Interviewer: The target is phosphopantetheine adenylyltransferase from Alkalicoccobacillus: MMSLAVFPGSFDPITLGHLDILSRASTVFDEVRILLVHNSRKQTLFTVEERLQQIKEAVAHLPKVTVDSHEGLTIQYVTDHQGQAMIRGLRGTKDFEYEMQVAAINRKFNPNVETLFLATSGEFAFISSTIVKEAAKYKQALHELVPASVIQPLQDKF

The starting design is an 84-residue minibinder: GKIREEVVVFKFKDEQMKEFAALLYDLLDEIHEALDRYGEEPDIFIFLSLSKDKNKLKVKVKVKSKKAAKEIKKIFKEFKEEFQ

Co-folded model of the target and the binder:
């Protein structure tokens, strides 16, 4: 029986921190699906189509990683695709009470889905899409922050 | 290099959720301090399974150092005894 974990996010853009999480989750699950969750009300730097292409290129070297997009509740997607876990990046531990509350709400929808928290390794610690956008805005080098597929598109936005 | 895994499992009821979240903060701080002492990068997996009043949290730490693994195991034992 193949295990599937779903890593949801807006990925605007995908970063090397996100790739680190995917790589480490792949050591635990047979398949890891990066899930672009989008909301038409939210302003983003990249369109859904741009982000999907960037993600596909960024993860092409990861054999256990698959890509999809979803509008709506992440827990519904996980349920519909028989996912065993939802992956959450853990950059700090200060909001763990909040994360447990979110997990309790998701339990009401599907008590069979676990939540997996992963801490980003030190090399990639603190890389967020917000920090990456700021670095691009001020013309800083991006190769240690984002996958190669993101560099030129990100520079083009500023 | 050989990867070592240290694992601890906590079981708790819904009414203990706030207390357990506080315990988890302290546990993670001690794990990070131990990993730092041995020059290990954090590789920590926290599996949270919520089933009505039969909640389970599993913490798995991957380390390369035998000494780090031994210290993590000691930390896990201490926290498990404290939560009883």

Where do they meet?

Designer: The binder's second strand pairs with the target's backbone at Thr115 and Phe117, while its first helix lies against target Phe96, Glu97 and Met100. Target Arg24 and Arg107 flank this largely hydrophobic site. Every structure and outcome here is predicted, and none is measured. Each step builds on the best design so far, the reference.

Interviewer: Binder Asp29, in the first helix, has no stable target contact. Gain, loss or no change from Asp29Lys?

Designer: A predicted gain, so this becomes the reference. Lys29 makes no stable contact either, and binder Tyr25 loses its hydrogen bonds to the target's backbone. The contacts don't explain the gain.

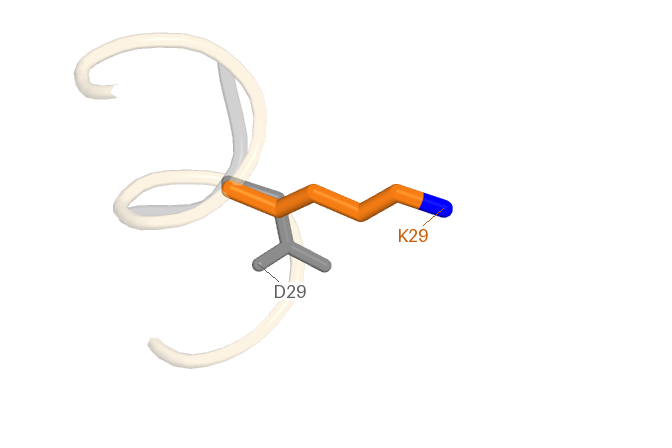
Asp29Lys, old side chain gray and new orange, with no target residue (blue in close-ups) near enough to draw. Dashes in these pictures mark polar contacts in a single prediction; some don't hold up in repeat predictions, and the text doesn't count them.

Interviewer: Binder His32 has no lasting contact, and loop residue Ser51 grazes target Arg107. I need a binder at least as good as the reference. Does His32Glu/Ser51Gly clear that bar?

Designer: Yes, it is predicted to surpass it, and both replacements stay. Glu32 forms a salt bridge with target Lys94, and Gly51's backbone hydrogen-bonds to target Arg107. Glycine's flexibility may permit that bond, though this step cannot separate their contributions.

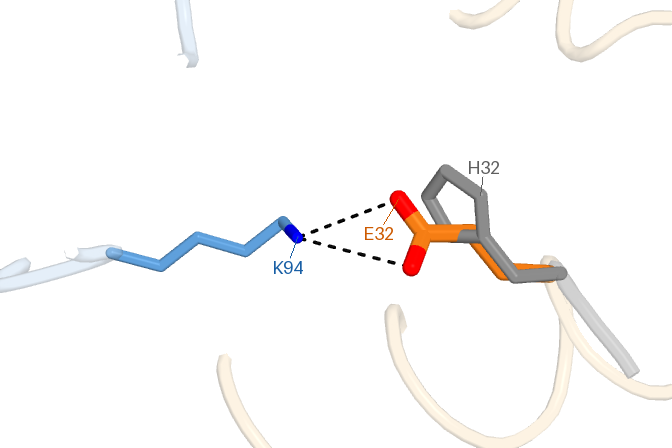
His32Glu beside target Lys94.

Interviewer: Binder Lys18 touches target Glu97, and Ala21 meets target Phe96, Glu97 and Met100. Binder Ile46 pairs with target Phe117, and Gly51 bonds to target Arg107. Does Lys18Asn/Ala21Ile/Ile46Tyr/Gly51Ala improve binding?

Designer: No, predicted binding is much worse. Tyr46 adds contact with target Leu90 and Phe96, but Asn18 disengages, Ala51 loses the hydrogen bond, and binder Glu32 loses its salt bridge. The added bulk may unsettle the fit.

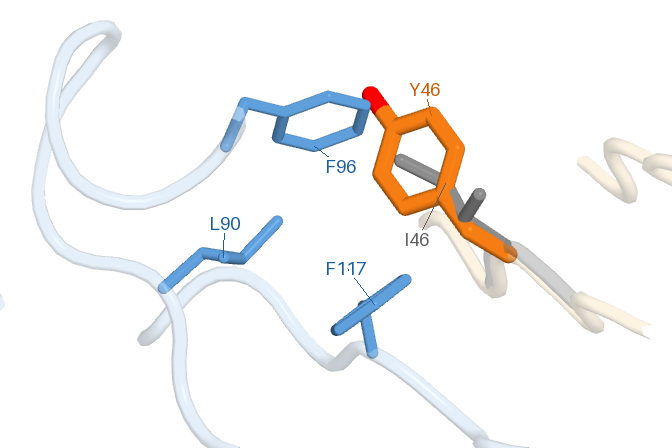
Ile46Tyr with target Leu90, Phe96 and Phe117.

Interviewer: Binder Glu32 pairs with target Lys94. Does Glu32Val make the association less stable?

Designer: No, computed stability is about the same, and the reference keeps Glu32. Valine has no stable target contact, suggesting that the salt bridge contributes little.

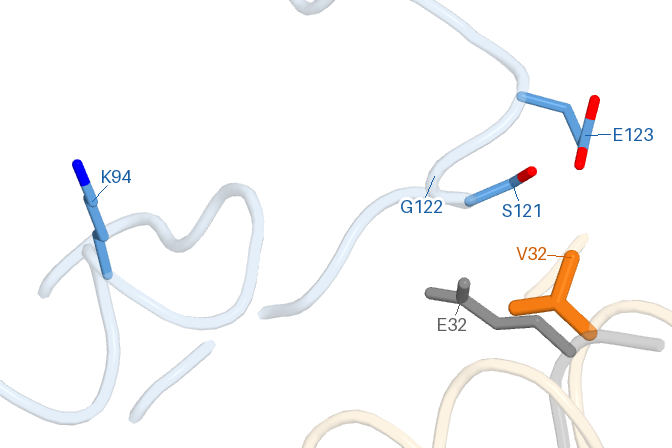
Glu32Val near target Lys94, Ser121, Gly122 and Glu123.

Interviewer: On the binder's second strand, Asp43 forms a salt bridge with target Arg24, and Phe47 rests against target Val28 and Leu116. Should Asp43Tyr/Phe47Tyr be considered a downgrade?

Designer: Yes, a large predicted downgrade. Both tyrosines keep those neighbours, but the salt bridges to target Arg24 and Lys94 disappear. Placing Tyr47's hydroxyl against hydrophobic residues may be costly, though either replacement could be responsible.

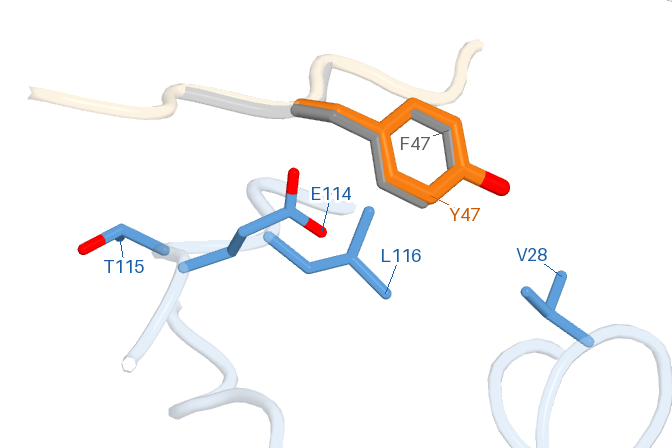
Phe47Tyr with target Val28, Glu114, Thr115 and Leu116.

Interviewer: Binder Phe20 and Leu24 touch target Met100 and Phe96, respectively. Binder Pro42's backbone bonds to target Arg24, and Phe45 covers target Val28, Leu116 and Leu118. Gain, loss or no change from Phe20Val/Leu24Phe/Pro42Trp/Phe45Val?

Designer: A predicted loss. Phe24 adds target Leu90, and Trp42 switches to target Thr120 and Ser121. However, Val20 only brushes target Met100 and Val45 loses target Val28, so the valines may leave gaps.

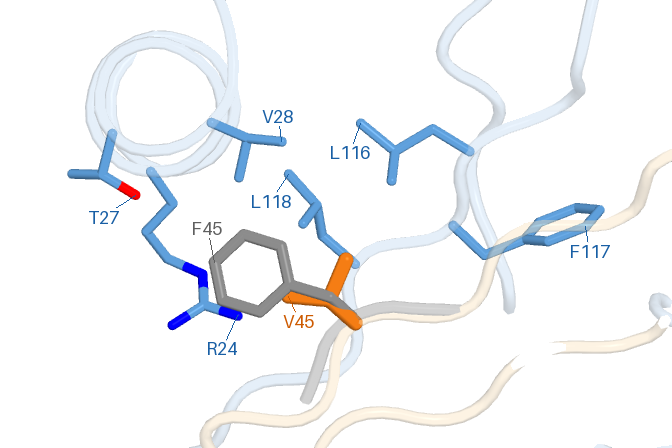
Phe45Val with target Arg24, Val28, Leu116 and Leu118.

Interviewer: In the binder's first helix, Met17 touches target Met100 and Leu28 touches target Phe96. Is Met17Tyr/Leu28Trp at least as good as the reference?

Designer: No, it is predicted to fall far short. Tyr17 shifts to target Ala104, and Trp28 to target Leu90, Thr93 and Ala119. These rings may be too large to preserve the helix's original seating.

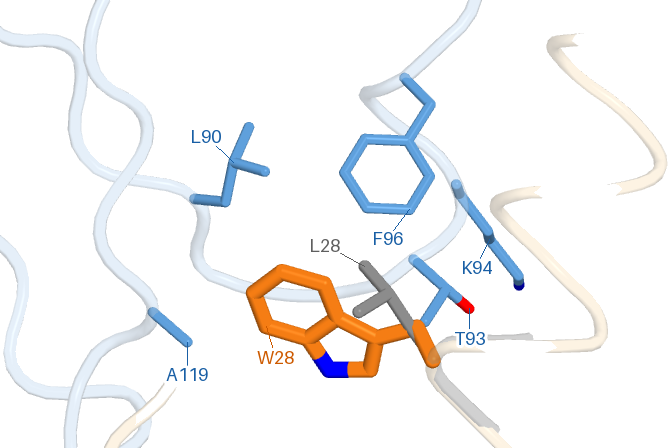
Leu28Trp among target Leu90, Thr93, Phe96 and Ala119.

Interviewer: Binder Asp14 forms a salt bridge with target Arg107, and Phe20 touches target Met100. Binder Leu50 sits against target Ala103, Ala104 and Arg107, while Lys62 skims target Thr27. In your view, does Asp14Ser/Phe20Met/Leu50Phe/Lys62Tyr make the binder stick better?

Designer: No, modelled binding is far worse. Met20 and Phe50 keep the same partners, but Ser14 and Tyr62 have none. Binder Ser49 and Asn55 also lose their respective hydrogen bonds to target Glu114 and Arg107. Disrupting this polar edge probably hurts.

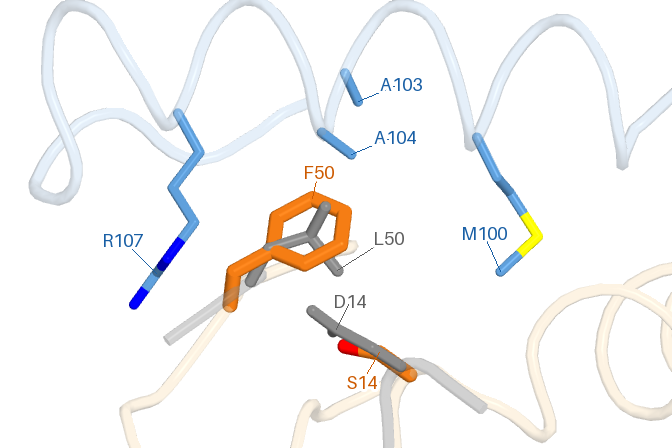
Leu50Phe and Asp14Ser with target Met100, Ala103, Ala104 and Arg107.

Interviewer: Binder Asp14 and Gly51 both engage target Arg107. Does Asp14Glu/Gly51Asn improve binding?

Designer: No, it is predicted to make binding much worse. Glu14 retains the salt bridge, but Asn51 loses the backbone bond and merely grazes target Arg107 and Pro111. The loop may need glycine, though the longer acid could also matter.

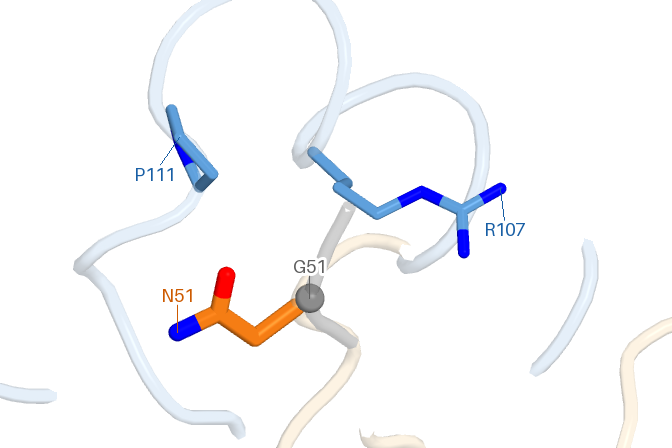
Gly51Asn near target Arg107 and Pro111.

Interviewer: Binder Ala21 nestles against target Phe96, Glu97 and Met100, and binder Glu41, in a loop, hydrogen-bonds to target Gly122's backbone. Does Ala21Val/Glu41His make the association less stable?

Designer: Yes, computed stability falls. Val21 keeps the same neighbours, while His41 touches target Gly122 without the hydrogen bond. That loss, or crowding from valine's branch, could be the cause.

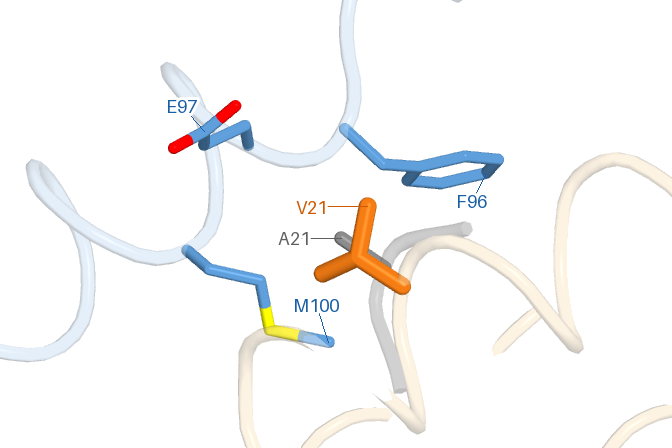
Ala21Val against target Phe96, Glu97 and Met100.

Interviewer: Binder Tyr25 leans on target Lys94, and Asp43 has its salt bridge with target Arg24. Would Tyr25Lys/Asp43Asn count as a downgrade?

Designer: No, it is a predicted upgrade and becomes the reference. Lys25 only brushes target Phe96, and Asn43 scarcely reaches target Arg24. That salt bridge appears dispensable, but these contacts leave the gain unexplained.

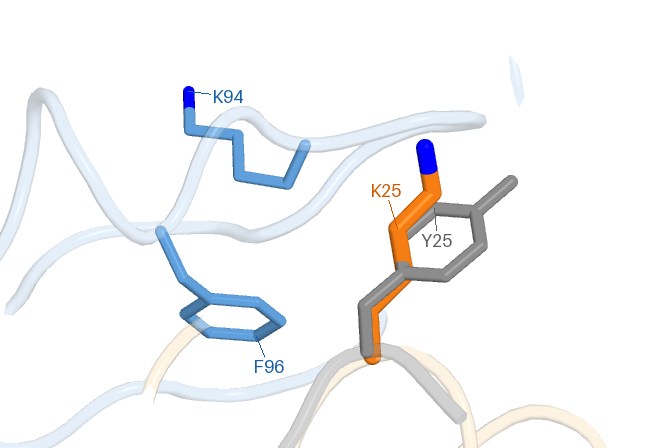
Tyr25Lys near target Lys94 and Phe96.

Interviewer: Binder Lys11, in the first strand, and Ala22 and Leu35, in the first helix, lack stable target contacts. Leu57, in its third strand, grazes target Met100. Gain, loss or no change from Lys11Leu/Ala22Gly/Leu35Ala/Leu57Ser?

Designer: A predicted gain, and all four enter the reference. None of the new residues holds a target contact, so any effect is presumably indirect, and none can be credited alone.

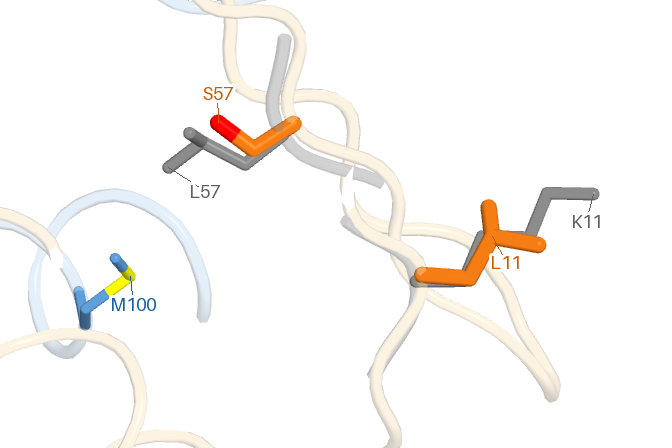
Leu57Ser and Lys11Leu with target Met100.

Interviewer: Binder Glu41 bonds to target Gly122. Binder Leu48 lies against target Met100 and Phe117 and pairs with target Thr115's backbone. Does Glu41Met/Leu48Gly at least match the reference?

Designer: No, the prediction puts it far below. Met41 keeps contact but loses the hydrogen bond, while Gly48 keeps the backbone pairing but loses the packing. Glycine probably leaves a cavity, although both replacements may contribute.

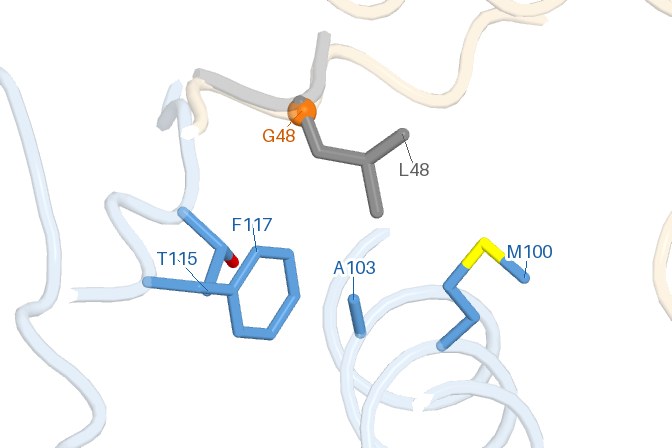
Leu48Gly with target Met100, Ala103, Thr115 and Phe117.

Interviewer: Binder Leu24 touches target Phe96, and Phe45 covers target Arg24, Val28, Leu116 and Leu118. Binder Leu50 meets target Ala103, Ala104 and Arg107, and Gly51 bonds to that arginine. Does Leu24Phe/Phe45Leu/Leu50Glu/Gly51Ala improve binding?

Designer: No, expected binding is far worse. Phe24 keeps its partner, but Leu45 retains only target Leu116 and Leu118. Glu50 just skims target Arg107 and Pro111, Ala51 disengages, and binder Asp14 loses its salt bridge. A charge may suit the target's alanine patch poorly, compounding the reduced packing.

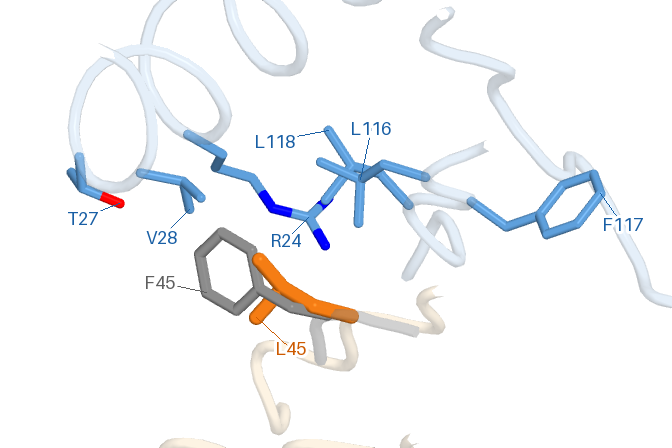
Phe45Leu with target Arg24, Val28, Leu116 and Leu118.

Interviewer: Binder Lys18 rests on target Glu97, and Leu48 on target Met100 and Phe117. Would you expect Lys18Ala/Leu48Phe to make the binder stick better?

Designer: No, predicted binding is much worse. Ala18 hardly reaches target Glu97, while Phe48 keeps leucine's partners and backbone bond. The ring may fit poorly, or the lost lysine contact may matter.

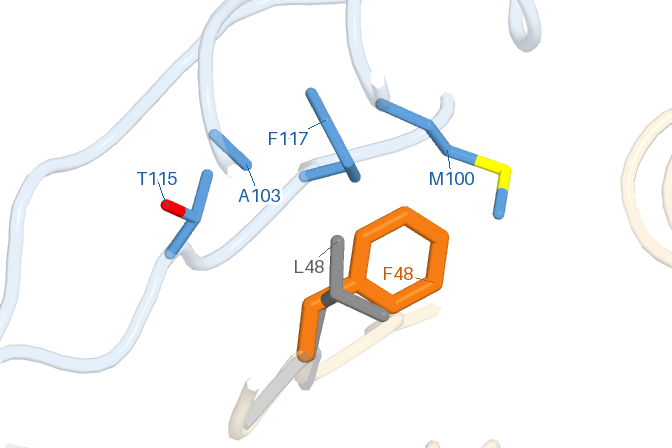
Leu48Phe with target Met100, Ala103, Thr115 and Phe117.

Interviewer: Which design comes out best overall?

Designer: The one combining Asp29Lys, His32Glu/Ser51Gly, Tyr25Lys/Asp43Asn and Lys11Leu/Ala22Gly/Leu35Ala/Leu57Ser. It is predicted to be far better than the start, with a confidently modelled interface.

Its sequence is: GKIREEVVVFLFKDEQMKEFAGLLKDLLKEIEEAADRYGEEPNIFIFLSLGKDKNKSKVKVKVKSKKAAKEIKKIFKEFKEEFQ

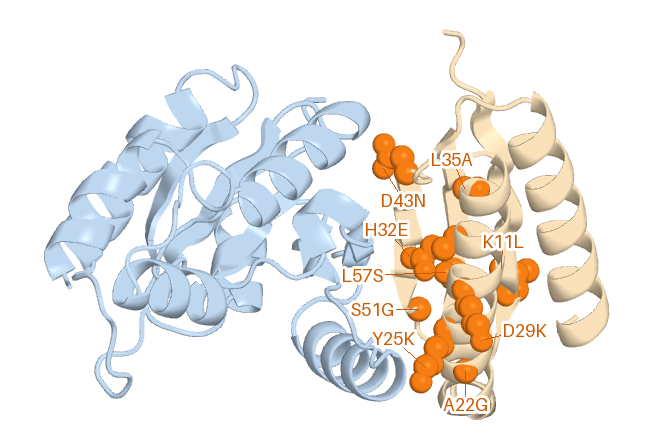
The final complex, target pale blue and binder pale orange, with side chains that differ from the start as orange spheres.

Interviewer: What does this target want from a binder?

Designer: The predictions favor a strand paired with target Thr115 and Phe117, carrying hydrophobic binder residues Phe45, Ile46, Phe47, Leu48 and Leu50. Alongside it, binder Met17, Phe20, a small Ala21, Leu24 and Leu28 cover the patch around target Phe96 and Met100, while binder Lys18 meets target Glu97.

At the edges, they favor polar partners: binder Asp14, Asn55 and Gly51's backbone for target Arg107, binder Ser49 for target Glu114, and binder Glu41 for target Gly122. Neutral binder Asn43 hydrogen-bonds to target Arg24 in the final model, and salt bridges to target Arg24 and Lys94 look optional.

They disfavor enlarging or hollowing out the hydrophobic face, adding polar groups to it, or replacing binder Gly51, although all these warnings come from combined replacements. The predicted gains come from changes around the rim or away from the interface, with the central side chains left in place.